# Fitting a nanobody around a tryptophan

A tryptophan, the largest of the amino acids, sits in a loop of the target, a DUF2513 domain-containing protein from Thioclava. Two aspartates precede it, and nearby strands and a helix complete the site.

Target sequence: MKRDDEYLRELLVEFEARDDWLIVVAEHLNMSADERRRHYHVLLLCDAELLAPVAKSTYRITSAGHDFLEATRDAGIWAKTKEVVAREGGSATLDILKELATGLLRKQIEERTGLKL

Starting nanobody: QVQLQESGGGSVQAGGSLKLSCAASGRSLSLNGLGWFRQAPGQDREFVATINRRGSTRYADSVKGRFTISRDNAKNTGYLQMNSLKPEDTAVYYCAAEVTRGGSKSDLGEYWGQGTQVTVSS

A model of the two together, with the target as the first chain:
């Protein structure tokens, strides 16, 4: 199953919008294709430490997950992040995406404020 | 530092009731959510119930209709009322909370209590 970086971000946005600190993602024998894709990307978010499992089928957004959401909330930062990944042949790991988005936000803040972060 | 302390565990006959409490202590803390989890020997820790800061609740299917989660925001305390207890409910019960400090998501923390034993005899 192919990783979809836009879908990963969309999942985190969806989870952040919930009025519940715990995210329950159903795991059952007869999952639809959409349910399997969703579960696969939840596991990828866990691998990147943007989500953390807290119990069976139960997750929370980590502090790093919130930082990633804030960094990519700016449409220019997210677009630039995706552009850099595409230019490098689309082989960037999820850790590289996280580092790029955070780094681009840091540079933007430094340029606007004159502060060295 | 946030600390969580469970109380109210013990032994009870099948069909009986127990009420667990979870007291959160610390300064300048905000509880975003509070939850109960349990772990039986040789099994993964499982979700039991959660309540958000607005009082919205969610339960595992195995406890719906028998267990009720509540919270007292003035006391920073959560509760789990467990009714119609079954031997299958025997486990160590853990309280957990998601806490922010000063409203910043960058200071988000997940905190757990030490656990309290619940034993339900046939």
């Amino acid at each position: 199953m192919k990783r979809d970086d836009e879908y990963l971000r969309e999942l985190l946005v969806e989870f952040e919008a919930r009025d519940d600190w715990l995210i329950v993602v159903a795991e059952h024998l007869n999952m639809s294709a959409d349910e399997r894709r969703r579960h696969y990307h939840v596991l990828l978010l866990c691998d990147a430490e943007l989500l953390a499992p807290v119990a069976k089928s139960t997750y929370r957004i980590t502090s790093a997950g919130h930082d990633f959401l804030e960094a990519t909330r700016d449409a220019g930062i997210w677009a630039k992040t995706k552009e850099v990944v595409a230019r490098e042949g689309g082989s960037a790991t999820l850790d590289i995406l996280k580092e790029l988005a955070t780094g681009l936000l840091r540079k933007q803040i430094e340029e606007r404020t004159g502060l060295k972060l | 530092q946030v600390q969580l302390q469970e109380s109210g565990g013990g032994s009870v006959q099948a069909g009986g009731s127990l009420k667990l409490s979870c007291a959160a202590s610390g300064r300048s803390l905000s509880l975003n959510g509070l939850g109960w989890f349990r772990q039986a020997p040789g099994q993964d820790r499982e979700f039991v119930a959660t309540i958000n800061r607005r009082g919205s609740t969610r339960y595992a299917d195995s406890v719906k209709g028998r267990f009720t989660i509540s919270r007292d925001n003035a006391k920073n305390t959560g509760y789990l009322q467990m009714n119609s207890l079954k031997p299958e409910d025997t486990a160590v019960y853990y309280c957990a909370a998601e806490v922010t400090r000063g409203g910043s998501k960058s200071d988000l923390g997940e905190y757990w209590g030490q656990g309290t034993q619940v034993t339900v005899s046939s």

Numbering runs sequentially along each chain, with no antibody scheme. All structures and outcomes are computed, and none has experimental confirmation.

Initially, the binder's framework covers the target's L22, V54 and A55, CDR2 meets its D19, D20 and W21, and CDR3 reaches from W21 to the helix carrying S63 and H66. Each candidate mutates the template, the best design so far, and replaces it only by improving on it.

## Candidate 1: S106R

Problem: Can S106R in CDR3 be regarded as beneficial for engaging the target?

Solution: No, it is predicted to be inconsequential. Serine makes a backbone hydrogen bond to the target's S63, whereas arginine only grazes that residue. The bond appears dispensable.

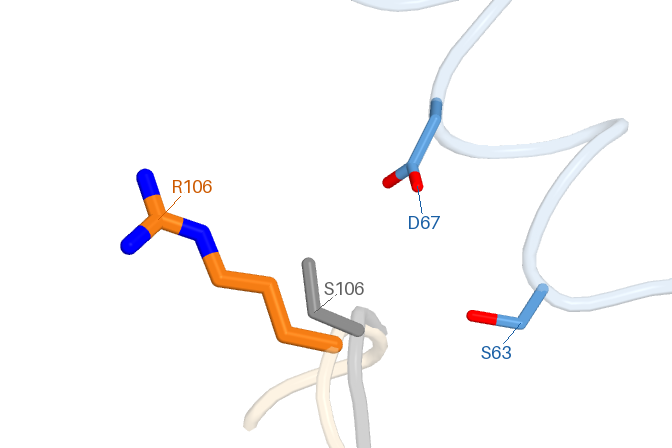
S106R near the target's S63 and D67, with the old side chain gray, the new one orange and target residues blue. Each close-up shows one of several predicted models, with close polar atoms joined by dashes; only those that persist from model to model count as bonds in the text.

## Candidate 2: R58K

Problem: Is R58K in CDR2 harmful or helpful?

Solution: Harmful, according to the prediction. Arginine forms a salt bridge with the target's D20, despite lying near its positive R18. Lysine keeps the charge but lacks the broad, flat guanidinium group. The candidate has no reliable pose, so the cause is uncertain.

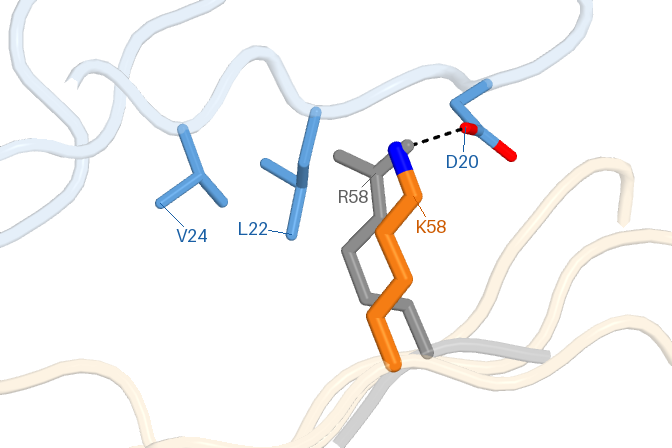
R58K beside the target's D20, L22 and V24.

## Candidate 3: L34F and A97G

Problem: Is L34F in CDR1 with A97G in CDR3 a gain, a loss or neutral for binding?

Solution: Neutral, as modelled. Both positions merely brush the target's W21, before and after. Elsewhere the binder's F37, F47 and R58 gain packing while its N52 loses a hydrogen bond to the target's D19, changes that may offset each other.

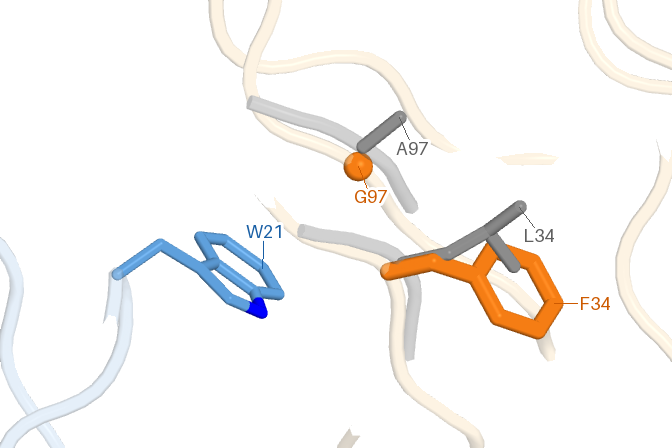
L34F and A97G with the target's W21.

## Candidate 4: E98L

Problem: Does E98L in CDR3 benefit engagement of the target?

Solution: Yes, a benefit is predicted, and this becomes the template. Glutamate rests against the target's W21. Leucine keeps that contact and also reaches the target's R60, while the binder's F37 closes onto W21. A hydrocarbon side chain probably suits the indole ring and the arginine's stem better than a carboxylate, which is costly to shield from water.

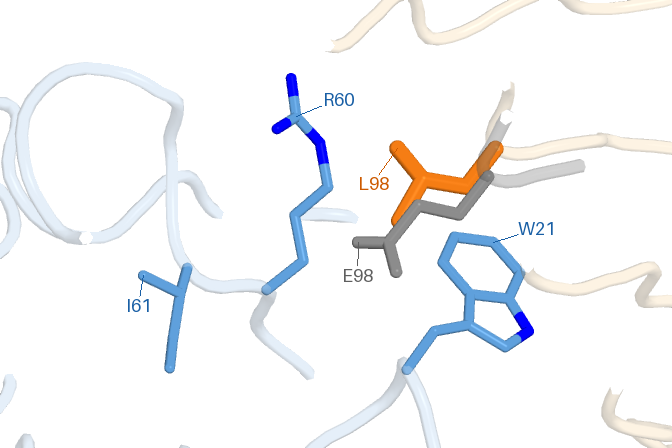
E98L among the target's W21, R60 and I61.

## Candidate 5: G33S, R54G and S106E

Problem: Are G33S in CDR1, R54G in CDR2 and S106E in CDR3 together harmful or helpful?

Solution: Very harmful, the model suggests. In the template, G33 skims the target's W21, R54 pairs with its D19, and S106 hydrogen-bonds to its S63 and D67. Glutamate might repel D67, but with several mutations and no dependable pose, blame cannot be assigned.

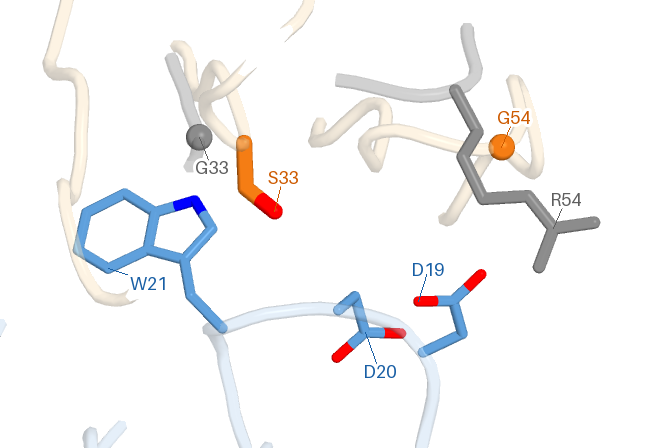
G33S and R54G near the target's D19, D20 and W21.

## Candidate 6: L34F, L108Q and E110Y

Problem: How does L34F in CDR1 with L108Q and E110Y in CDR3 rate: gain, loss or neutral?

Solution: A large predicted loss. Tyrosine cannot keep E110's salt bridge to the target's R60, and glutamine replaces a leucine whose backbone bonds to the target's S63. No convincing complex emerges. L34F was tolerated in candidate 3, which casts suspicion on the CDR3 pair.

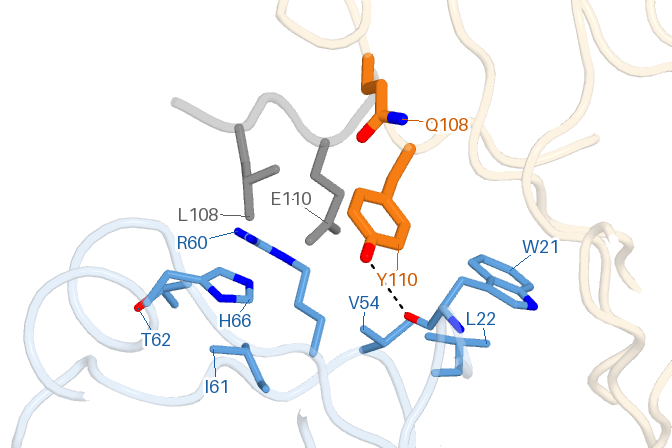
E110Y and L108Q with target residues including W21, V54, R60 and H66.

## Candidate 7: R58Y

Problem: Can R58Y in CDR2 be considered beneficial?

Solution: No, the computed effect is negligible. The binder gives up a salt bridge to the target's D20 and a hydrogen bond to its L22 backbone, but escapes the like charge of R18, and tyrosine lies against the target's V24. Since lysine fares worse, a broad, flat side chain may matter more here than positive charge.

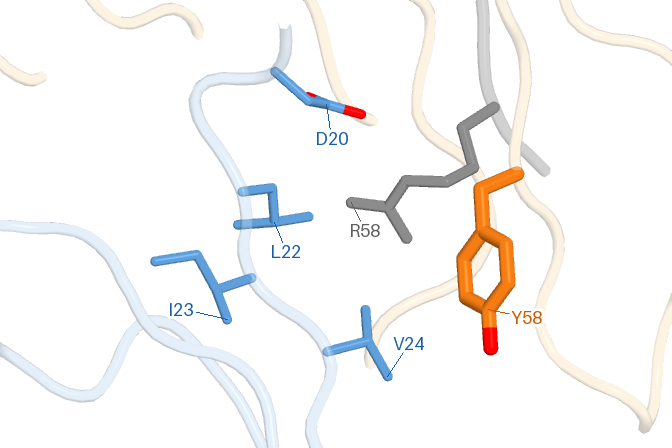
R58Y alongside the target's D20, L22, I23 and V24.

## Candidate 8: S28G, K105R and E110L

Problem: Does S28G in CDR1 with K105R and E110L in CDR3 harm or help?

Solution: It is predicted to help, and becomes the template. L110 trades glutamate's salt bridge for packing against the target's W21, V54 and R60, plausibly filling a nonpolar patch. Position 105 swaps contact with the target's H66 for a backbone hydrogen bond to its S63, and position 28 remains without a lasting contact. The binder's L34 gains a backbone bond to W21 as T50 loses its own bond there. No single mutation can claim the credit.

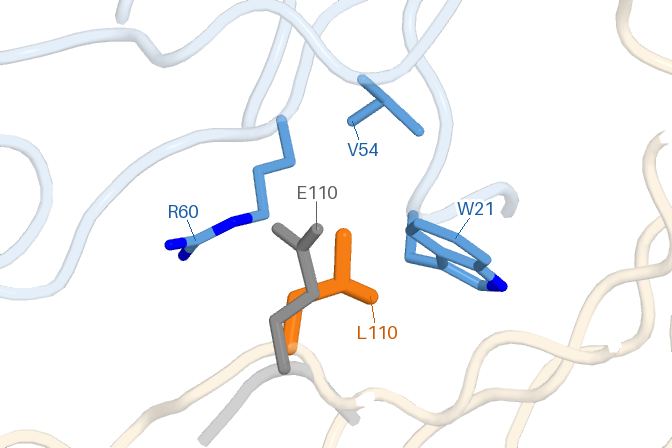
E110L amid the target's W21, V54 and R60.

## Candidate 9: S106Q and L108A

Problem: Do S106Q and L108A in CDR3 amount to a gain, a loss or neither?

Solution: A large loss in predicted binding. Glutamine improves on serine's faint contact, bonding through its backbone to the target's S63 and leaning on H66. Alanine, however, loses leucine's light touches along the target's R60 to S63 and H66, and the binder's L34 and T50 lose contacts around W21. Leucine may help seat the loop, though the pair is not separated.

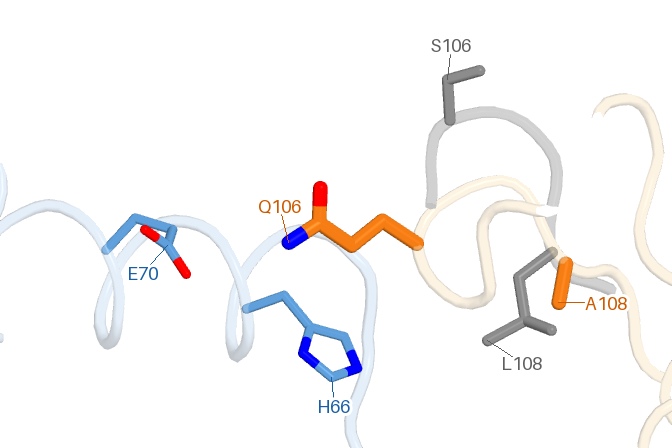
S106Q and L108A near the target's H66 and E70, with the old binder laid onto the new pose.

## Candidate 10: L98E, S106E and L110F

Problem: Are L98E, S106E and L110F, all in CDR3, beneficial for engagement?

Solution: No, they are predicted to be strongly detrimental. E98 still meets the target's W21, F110 touches the same target residues as leucine, and E106 drifts from the target's S63. The binder's L34 and F37 lose their hold on W21. Undoing the favorable E98L probably contributes, and phenylalanine may be too bulky.

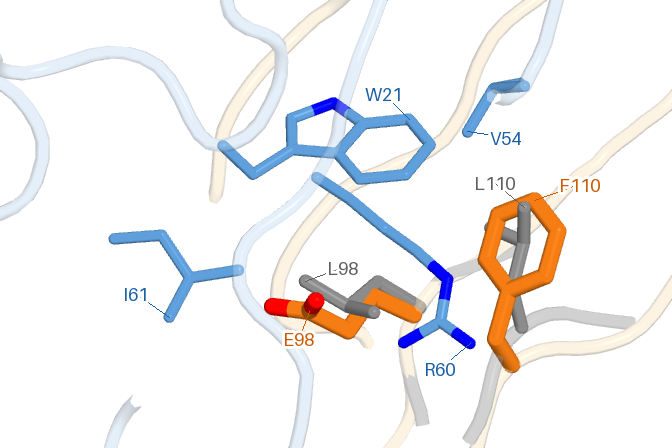
L110F and L98E with the target's W21, V54, R60 and I61.

## Candidate 11: L110Y

Problem: Is L110Y in CDR3 harmful or helpful?

Solution: Severely harmful in the model. Leucine nestles among the target's W21, V54 and R60, while tyrosine yields no trustworthy pose. A rigid ring may not fit this space, which would also be consistent with candidates 6 and 10.

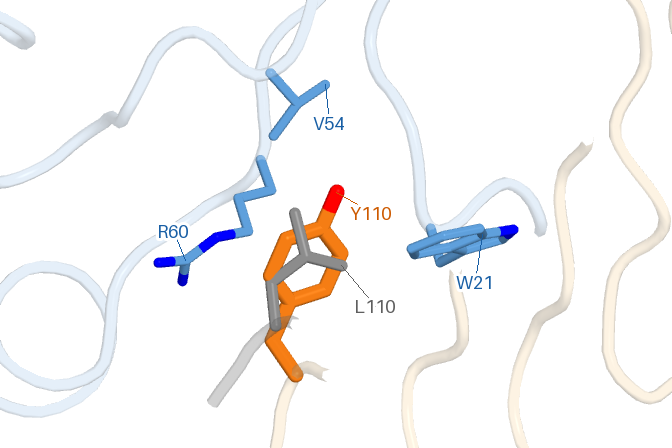
L110Y by the target's W21, V54 and R60.

## Candidate 12: R54T

Problem: Should R54T in CDR2 be labelled gain, loss or neutral?

Solution: Neutral, by prediction. In this template the arginine no longer forms a salt bridge with the target's D19, and threonine makes similarly faint contact. There appears to be little to lose here.

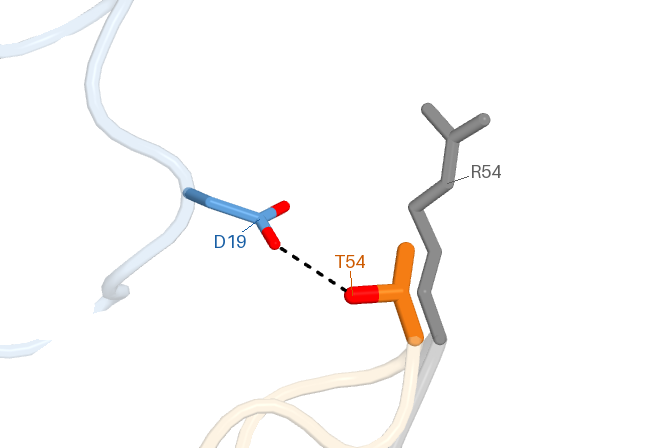
R54T next to the target's D19.

## Candidate 13: N32I and R105H

Problem: Can N32I in CDR1 with R105H in CDR3 be regarded as beneficial?

Solution: Yes, the pair is predicted to be beneficial and becomes the template. Isoleucine just reaches the target's W21, where asparagine had no stable contact. Histidine keeps the backbone bond to the target's S63 and adds packing against its H66. The binder's D107 and L108 gain backbone bonds to S63, and L98 regains the target's R60. A compact ring may settle CDR3 against the helix, although either mutation could be responsible.

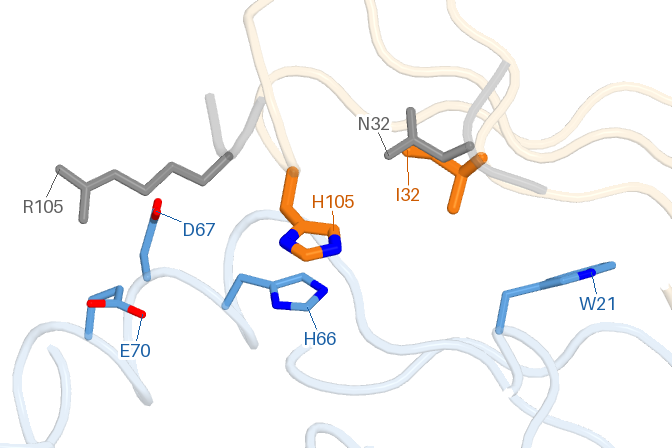
R105H and N32I with the target's W21, H66, D67 and E70.

## Candidate 14: H105R and L108S

Problem: Do H105R and L108S in CDR3 harm or help?

Solution: They harm predicted binding. Arginine loses histidine's contacts with the target's S63 and H66 and approaches its positive R73. Serine retains the backbone bond to S63, but the binder's D107 loses its own, even as S106 gains bonds. Charge repulsion or the missing leucine bulk could explain the decline.

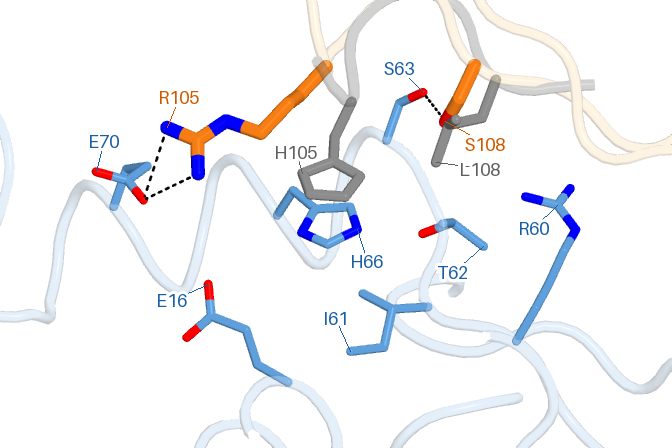
H105R and L108S near target residues including R60, S63, H66 and E70.

## Candidate 15: G35S, D107T and L108W

Problem: Is G35S in CDR1 with D107T and L108W in CDR3 a gain, a loss or neutral?

Solution: A large computed loss. Serine presses on the target's W21, which glycine only skirts, while positions 107 and 108 lose their backbone bonds to its S63. The binder's L34 and F37 lose contacts with W21, and its R45 loses a backbone bond to the target's K56. Crowding at either location may displace the binder.

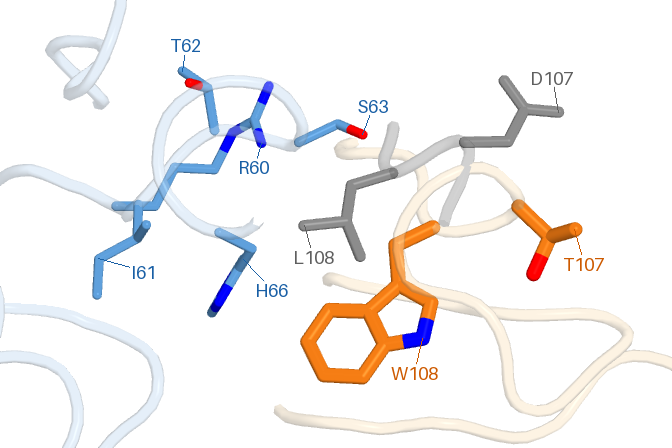
L108W and D107T along the target's R60, I61, T62, S63 and H66.

## Candidate 16: L110N

Problem: Does L110N in CDR3 benefit engagement?

Solution: No, it is expected to be highly detrimental. Asparagine touches and hydrogen-bonds to the target's R60 but abandons its W21 and V54, and the binder's L34 and F37 also let go of W21. Because asparagine is roughly leucine's size, the position seems to need nonpolar character as well as fit.

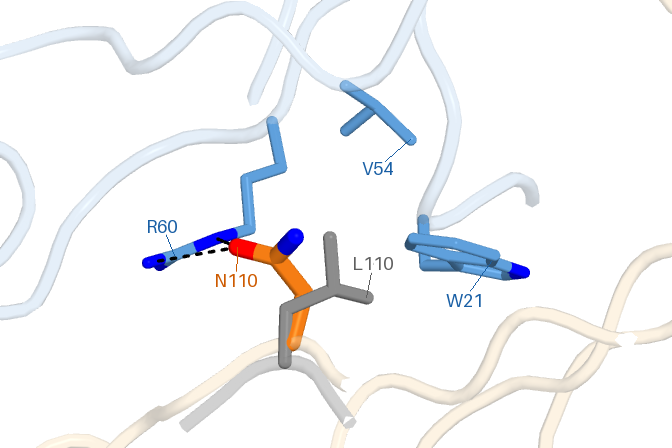
L110N facing the target's W21, V54 and R60.

## Candidate 17: I32V, L98I and L110T

Problem: Are I32V in CDR1 with L98I and L110T in CDR3 harmful or helpful?

Solution: Very harmful, as computed, with no credible pose. All the replaced residues meet the target's W21, I32 only lightly, and both leucines touch its R60. Isoleucine and threonine branch close to the backbone and may not reproduce that packing, and threonine is also polar. Their separate effects are unknown.

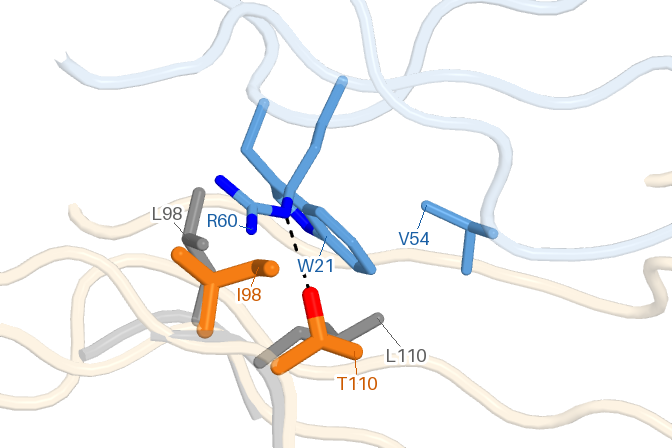
L110T and L98I around the target's W21, V54 and R60.

## Candidate 18: L34W, I51T and D107S

Problem: Which label fits L34W in CDR1, I51T in CDR2 and D107S in CDR3: gain, loss or neutral?

Solution: Neutral in the prediction, so the template stands. Position 34 keeps its backbone bond to the target's W21, and position 51 turns a glancing contact into another such bond. Meanwhile, position 107 loses its bond to the target's S63, and the binder's L98 slips off R60. These changes may cancel.

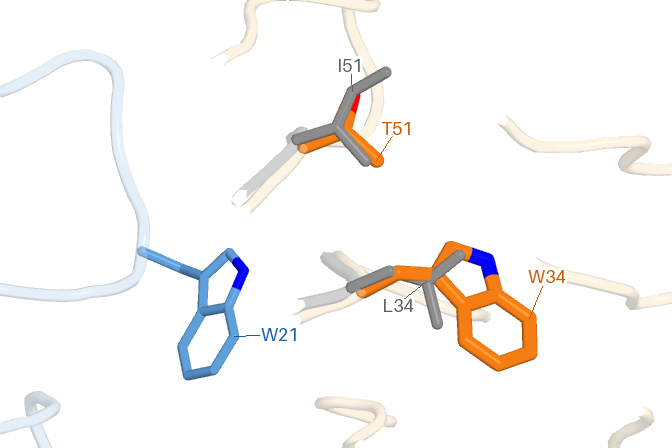
L34W and I51T with the target's W21.

## The final design

The best design is candidate 13, carrying S28G, N32I, E98L, K105H and E110L. It is predicted to bind far better than the start, with a moderately confident interface.

Final sequence: QVQLQESGGGSVQAGGSLKLSCAASGRGLSLIGLGWFRQAPGQDREFVATINRRGSTRYADSVKGRFTISRDNAKNTGYLQMNSLKPEDTAVYYCAALVTRGGSHSDLGLYWGQGTQVTVSS

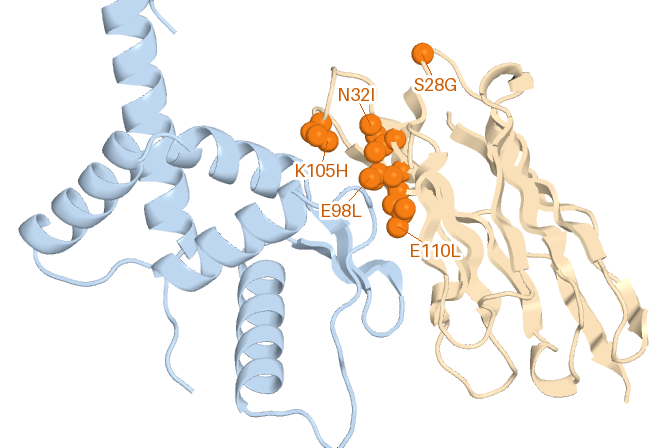
The whole final complex, with the target pale blue, the binder pale orange and side chains that differ from the start as orange spheres.

## What this target wants

The predictions favor nonpolar packing around the target's W21, V54 and the stem of R60. Leucines at binder positions 98 and 110 supply it, alongside framework F37, F47 and W112 on the surface spanning the target's L22 to A55. At 110, tyrosine and asparagine are each strongly disfavored, and phenylalanine and threonine appear only in much poorer combinations.

At the target's helix, the models favor backbone bonds from CDR3 to S63, with the binder's H105 against H66. Leucine is the safest choice at 108, since every candidate replacing it declines, though always with other mutations.

By the target's D19 and D20, the binder's T50, N52 and S56 provide hydrogen bonds. Position 58 accepts arginine or tyrosine, but lysine is disfavored. The predictions caution against trading close nonpolar fit for extra bulk or a polar contact.